# Shaping a minibinder for a Moranbacteria protein

The target is a protein from Candidatus Moranbacteria that contains an RNA polymerase alpha subunit C-terminal domain. The sequence used may be just one domain of it.

Target sequence: MNVEIKLSGITVNTLARMQIIFGNRLKIVNFSENTQLFDVIFISEFPDDNEPSLDEMFGLVIRVVNEVNIKTLNCSVDNIGLLSHTVNCLKRADINTVKDLIGQTERDLVRIMGVSSSTIEDIRKVLAKVGFTLKG

The site combines a largely hydrophobic helical surface with neighboring strands and loops. The binder has 71 residues and three helices.

Starting design: MKKSPREQVLEILEKMLEATDDPEQREDIRKAIELVESLEENGSSSKPTPKEIAAMLIKAIILFIKKFLND

In silico complex, binder last:
Amino acid sequence: MNVEIKLSGITVNTLARMQIIFGNRLKIVNFSENTQLFDVIFISEFPDDNEPSLDEMFGLVIRVVNEVNIKTLNCSVDNIGLLSHTVNCLKRADINTVKDLIGQTERDLVRIMGVSSSTIEDIRKVLAKVGFTLKG
Amino acid sequence: MKKSPREQVLEILEKMLEATDDPEQREDIRKAIELVESLEENGSSSKPTPKEIAAMLIKAIILFIKKFLND
Repeated sequence: MNVEIKLSGITVNTLARMQIIFGNRLKIVNFSENTQLFDVIFISEFPDDNEPSLDEMFGLVIRVVNEVNIKTLNCSVDNIGLLSHTVNCLKRADINTVKDLIGQTERDLVRIMGVSSSTIEDIRKVLAKVGFTLKG
Repeated sequence: MKKSPREQVLEILEKMLEATDDPEQREDIRKAIELVESLEENGSSSKPTPKEIAAMLIKAIILFIKKFLND
């Protein structure tokens, strides 16, 4: 059995980022040429024929979150909403994925050419929103 | 001692709460935390079903992520 969650008013840039993170769980159902906005459905699969216990229900939520986290770790740093300057600094230092980025400490990052306190704040803010932090 | 599924969901929600400064989003996440903490196995007749609760929690998580991906 599927639970479908409708999301409306999605810009093309946000949609591209969502497709990377949510993958095949995301289906486009409408596009408005007047507003240039998409409507999408997020699909979450639940077992059929049985009403789950609360623990089984929490387990299903955790599975969805874990799948999203794995896909996010494999994302390029240019696909998570970092400023263009921040992305350029990271890529020049061969830090290309979220997984690469969270392997760095703030100390590591400040040694990169072009990285300032504002760059570090951009990184921390964006990582926190997708559920990650820099290494210790 | 292993964390229960409930405790793991609470940990996810608490990390989300720490990750945002948006007051409206923080209030929504707090309400989700209170819901999860108040849930009992085989609750009273007027409570949402486990499938409805899962849909509400997943929607809150997705909307949190979507807001981050905007702009």

All structures and binding effects here are predictions; none come from measurements. Each mutant is built on the best design so far and compared with it. Residues are the binder's unless marked as the target's.

## Along helices 1 and 3

In helix 3, L57 rests against target F58 and V61, and F68 against target K129 and V130, while loop residue E40 grazes target L54. If I introduce E40->Q, L57->E and F68->Y, does predicted binding go down? Yes, sharply, and no reliable binding arrangement emerges. Burying a glutamate against hydrophobic side chains is a likely cost.

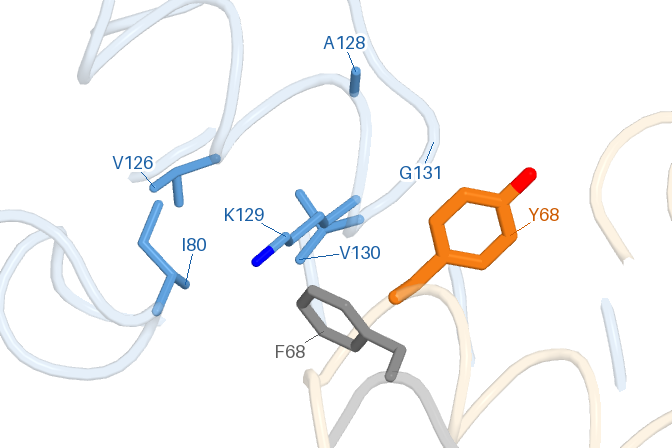
F68->Y near target K129 and V130, with the old side chain gray, the new one orange and target residues blue. Only one of the repeated predictions is pictured each time, with dashes for its possible hydrogen bonds; the discussion ignores those that don't recur across predictions.

V9 in helix 1 sits against target F58, V61 and I62. L69, ending helix 3, touches target M18 and hydrogen-bonds through its backbone to target T14 and R17. Should V9->W and L69->I go into the affinity-maturation round? No; they seem to undermine predicted binding badly, leaving the binder's placement uncertain. Tryptophan may overfill valine's space.

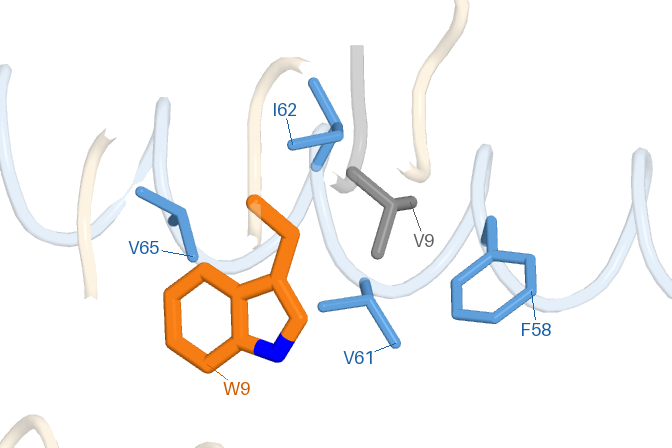
V9->W beside target F58, V61, I62 and V65.

R6 in helix 1 lies against target F58, K59 has no lasting contact, and terminal D71 brushes target R17. Is predicted binding gained or reduced with R6->V, K59->M and D71->Y? Greatly reduced, with no dependable model of the complex. Valine may be too short to cover the target's ring as arginine does.

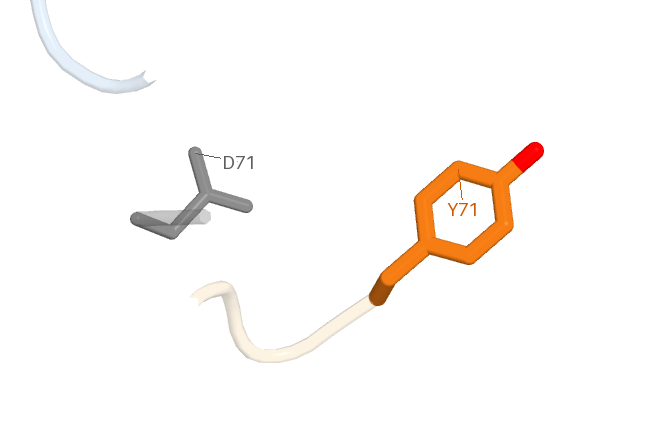
D71->Y, overlaid on the earlier design's pose, with no target residue close enough to draw.

I62 in helix 3 meets target F22, its neighbor L63 makes no consistent contact, and E40 skims target L54. Would the E40->D, I62->Y, L63->K mutant be a stronger or weaker candidate? Weaker, the prediction suggests, and its docking is uncertain. Tyrosine might crowd the target's phenylalanine.

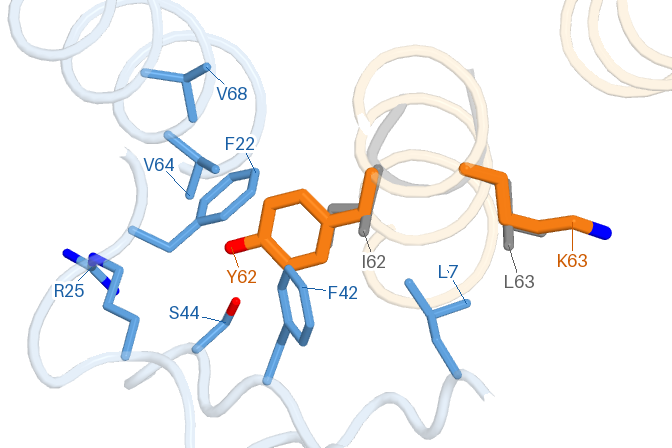
I62->Y and L63->K near target L7, F22 and F42.

## The ends of helix 3 and the face of helix 1

P5 in helix 1 touches target D55 and F58. P50 begins helix 3 against target E51, P52 and M57, and N70 in the tail grazes target R17. If I introduce P5->Y, P50->L and N70->Y, does predicted binding go down? No, it holds about steady, so the starting design stays. Y5 also reaches target G59 and I62, L50 forms a backbone hydrogen bond to target E51, and Y70 finds no stable partner. Extra contacts need not bring an advantage.

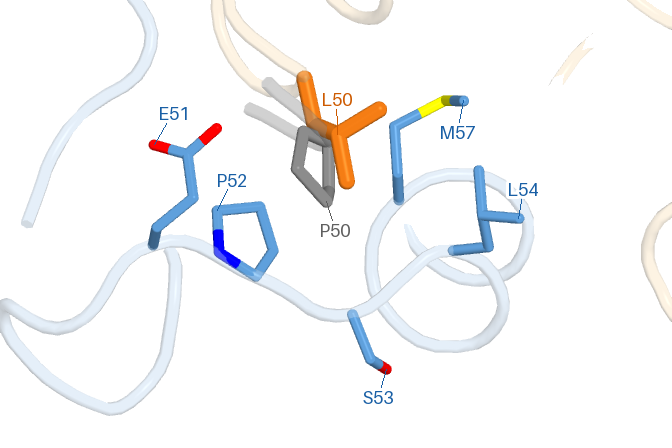
P50->L beside target E51, P52, S53 and L54.

Near opposite ends of helix 3, K51 touches target M1, and F68 touches target K129 and V130. Should K51->R and F68->R go into the maturation round? Yes; they seem to boost predicted binding greatly, and this mutant becomes the best design so far. R51 adds contact with target F46, while R68 hydrogen-bonds to the backbone of target A128. Arginine's long stem and polar tip may suit these edges, though either change could account for the gain.

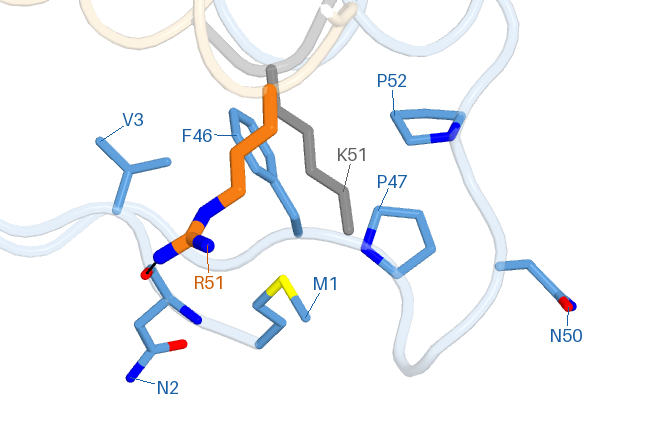
K51->R near target M1, N2, V3 and F46.

Q8 in helix 1 leans on target I62, and L69 now lies against target R17, M18 and I21. Is predicted binding gained or reduced with Q8->E and L69->I? Reduced. E8 keeps its contact, but I69 no longer reaches target I21. Isoleucine's early branch may fit less well, or the new charge may be unwelcome.

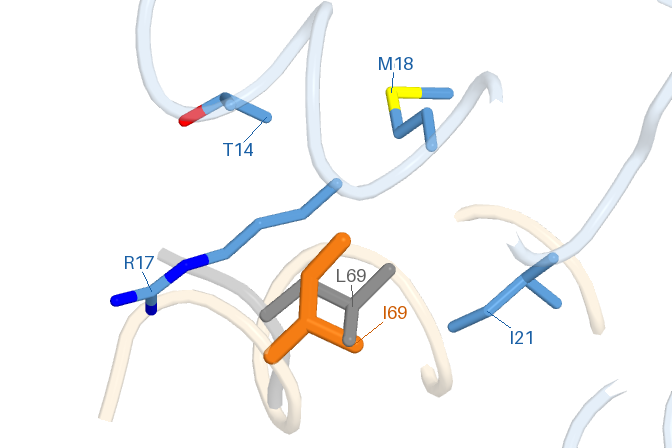
L69->I beside target T14, R17, M18 and I21.

V9 and L57 both meet target F58 and V61, and A54 in helix 3 faces target F46 and M57. Would the V9->I, A54->V, L57->M mutant be stronger or weaker? Much weaker, by prediction. All three keep their partners, so the contacts do not explain the loss. This central patch may be sensitive to shape.

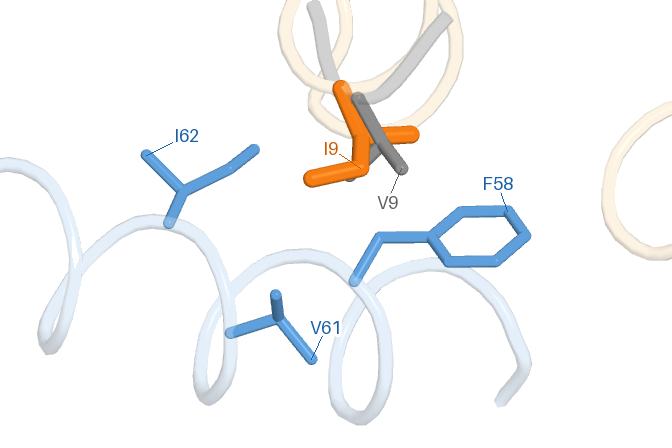
V9->I against target F58, V61 and I62.

R6 covers target F58, and R51 touches target M1 and F46. If I introduce R6->Y and R51->F, does predicted binding go down? Yes, steeply. Y6 still meets target F58, but F51 leaves target F46 for target N2 and V3. Losing two positive charges near an acidic stretch of the target could contribute.

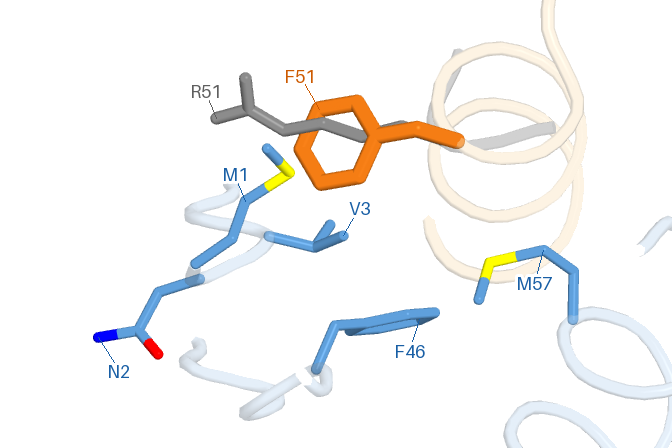
R51->F near target M1, N2, V3 and F46.

I53 in helix 3 rests on target M57, R6 on target F58, and L69 on target R17, M18 and I21. Should R6->F, I53->M and L69->I go into the maturation round? No; predicted binding suffers heavily. F6 and M53 keep their partners, but I69 again misses target I21, and R51 loses target F46. An aromatic ring may be a poor substitute for R6.

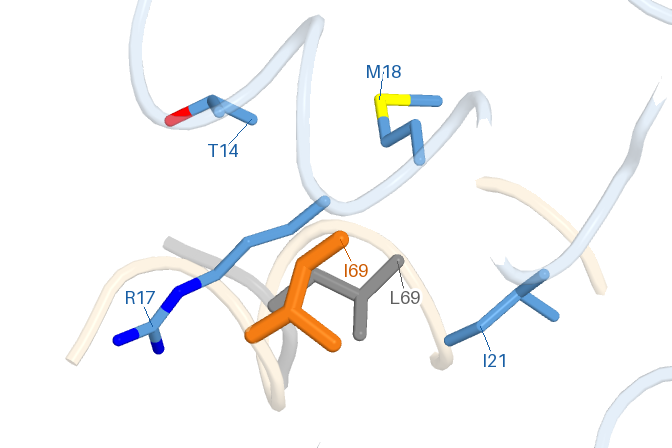
L69->I near target R17, M18 and I21.

## The body of helix 3 and the loops beside it

I12 in helix 1 and I61 in helix 3 both touch target V65, while A55 only skims target V3 and I5. Is predicted binding gained or reduced with I12->Y, A55->R and I61->W? Reduced. Y12 keeps its partner, R55 hydrogen-bonds to the backbone of target E4, and W61 spreads onto target F22, V64 and V68. Yet V9 loses target V61 and R51 loses target F46, so the added bulk may disturb the fit elsewhere.

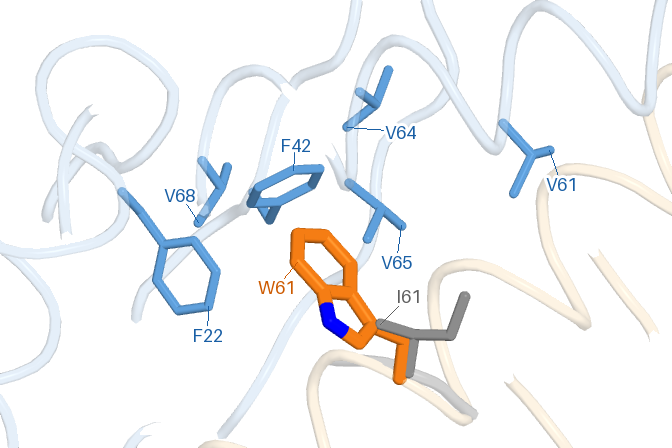
I61->W among target F22, V64, V65 and V68.

Loop residue L39 meets target L54 and F58, R6 also meets target F58, and D71 brushes target T14 and R17. Would the R6->I, L39->F, D71->P mutant be stronger or weaker? Far weaker in the prediction, which cannot place it reliably. Replacing R6 is again a suspect, although it never changes alone.

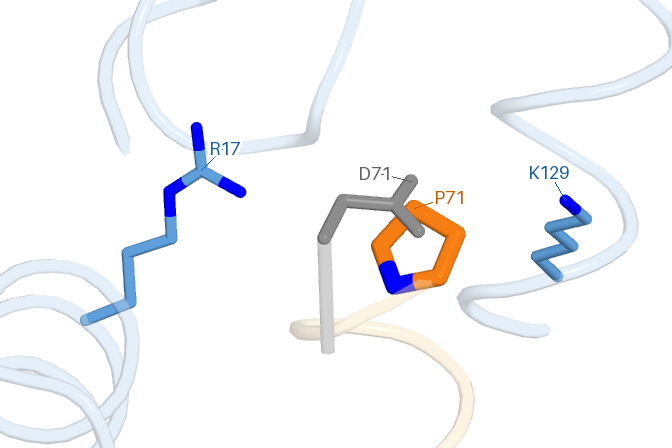
D71->P near target R17 and K129.

P50 touches target E51 and P52, L57 touches target F58 and V61, and I62 touches target F22 and F42. If I introduce P50->D, L57->K and I62->L, does predicted binding go down? Yes, drastically, with no trustworthy bound arrangement. Lysine probably puts charge into a hydrophobic patch, and aspartate may repel target E51.

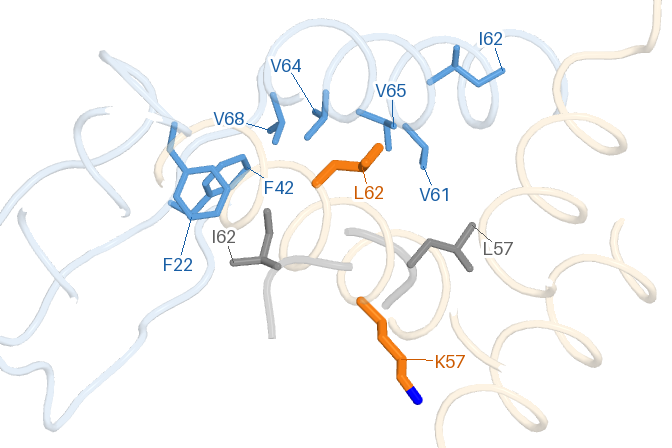
I62->L and L57->K, overlaid on the earlier design's pose, near target F22, F42 and V61.

I53 and A54 flank target M57, with A54 also touching target F46, and I58 nestles against target I5, F42 and V61. Should I53->Q, A54->S and I58->E go into the maturation round? No; they seem to undermine predicted binding severely. The binder shifts: Q53 moves to target L54, S54 hardly reaches the target, and E58 retains only target I5. Polar groups probably suit this oily surface poorly.

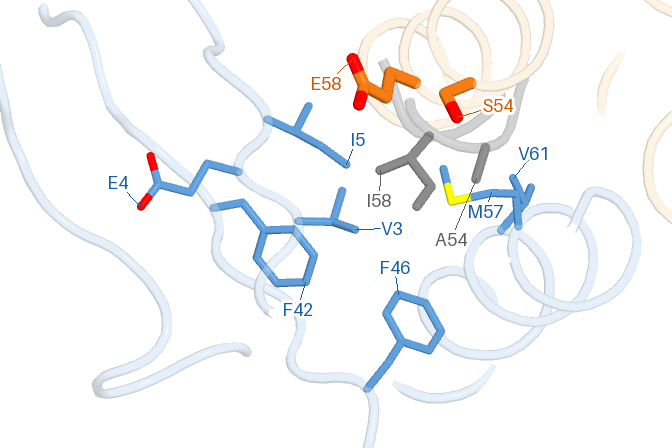
I58->E and A54->S near target I5, F42, F46 and M57.

## The target's acidic rim and the patch next to it

V36 in helix 2 touches target F58, P50 sits by target E51 and P52, and N70 hydrogen-bonds to target T14. Is predicted binding gained or reduced with V36->S, P50->R and N70->S? Gained, making this the best design so far. S36 keeps its contact and S70 only grazes target T14. R50 hydrogen-bonds to target E51 and P52 and extends along target L54 and M57. Its reach and charge plausibly suit this acidic loop, though its contribution is not isolated.

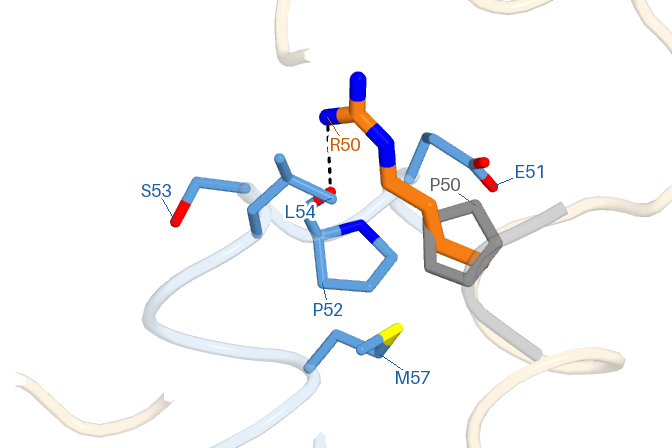
P50->R beside target E51, P52, L54 and M57.

P5 touches target D55 and F58, R50 grips the loop at target E51 and P52, and L69 meets target R17, M18 and I21. Would the P5->R, R50->I, L69->F mutant be stronger or weaker? Weaker, the prediction says. R5 forms a salt bridge with target D55, but I50 lacks the hydrogen bond to target P52, and F69 loses target M18 and the backbone bond to target R17. These losses may outweigh the bridge.

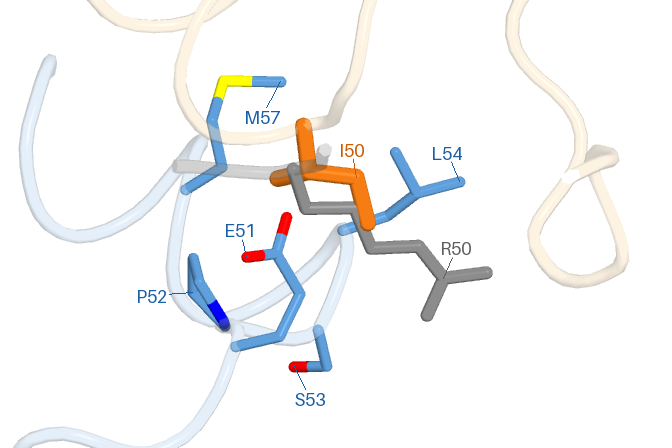
R50->I beside target E51, P52, S53 and L54.

A54 now touches target F46, K66 in helix 3 lies along target I10 and M18, and P5 remains by target D55 and F58. If I introduce P5->N, A54->F and K66->N, does predicted binding go down? Yes, by a lot. N5 and N66 hydrogen-bond to target D55 and R17 respectively, but N66 gives up its hydrophobic partners. F54 leaves target F46 for target M57, F58 and V61, perhaps because the ring is too bulky for the original spot.

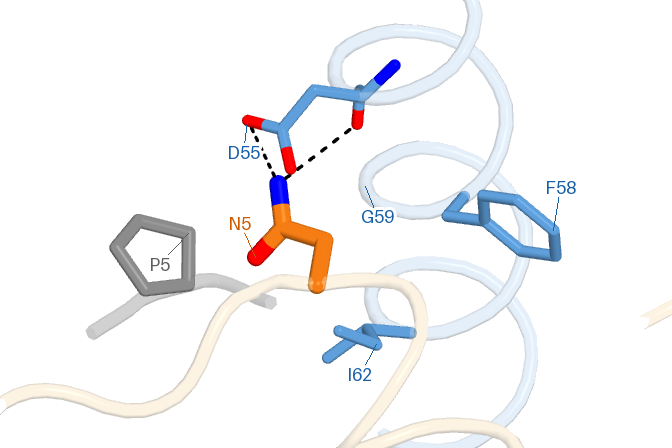
P5->N near target D55, F58, G59 and I62.

S36 touches target F58, R50 holds target E51 and P52, and K59 now meets target I5. Should S36->W, R50->V and K59->M go into the maturation round? No; predicted binding falls a long way, and the complex becomes uncertain. Tryptophan may crowd target F58, and valine cannot supply arginine's side-chain hydrogen bonds.

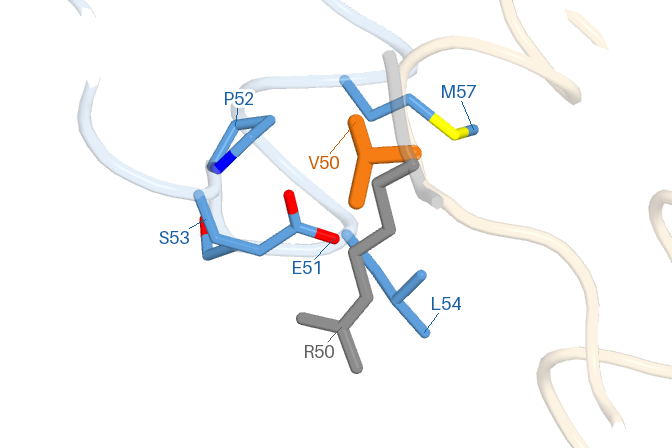
R50->V, overlaid on the earlier design's pose, near target E51, P52 and M57.

P5 sits by target D55 and F58, A54 by target F46, and I58 among target I5, F42, V61 and V64. Is predicted binding gained or reduced with P5->K, A54->L and I58->L? Gained, and all three are kept. K5 forms a salt bridge with target D55, L54 spans target F46, M57 and L60, and L58 keeps target V61 and V64. Leucine may fill position 54 in a way valine, serine and phenylalanine do not, though the credit belongs to the group.

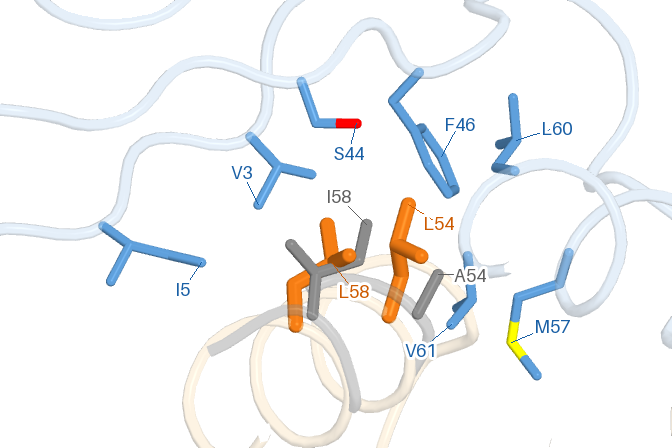
I58->L and A54->L near target F46, M57, L60 and V61.

## What the target asks of a binder

That mutant is the best overall, with a confidently modelled interface and far better predicted binding than the start. It carries P5->K, V36->S, P50->R, K51->R, A54->L, I58->L, F68->R and N70->S.

Final design: MKKSKREQVLEILEKMLEATDDPEQREDIRKAIELSESLEENGSSSKPTRREILAMLLKAIILFIKKRLSD

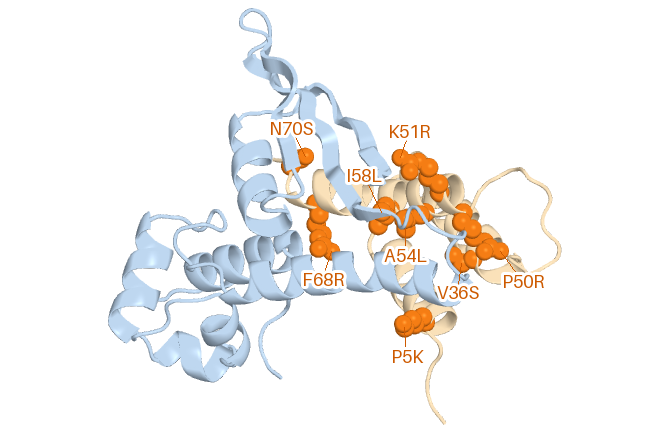
The final complex, with the target pale blue, the binder pale orange and side chains that differ from the start as orange spheres.

The predictions favor a center of medium-sized aliphatic side chains. V9, I12, I53, L54, L57, L58 and I61 cover the target's patch around M57, F58, V61 and V65. Farther along, I62 and I65 meet target F22, and L69 meets target M18 and I21.

At the edges, they favor long, positively charged side chains: K5 by target D55, R50 by target E51, R51 by target M1 and F46, and R68 by the backbone around target K129. They also favor keeping R6 against target F58.

They argue against charge at positions 57 and 58, large rings at 9, 54, 61 and 62, and replacing R6 or L69. Because every mutant combines changes, these preferences are inferences, and extra contacts alone do not ensure better predicted binding.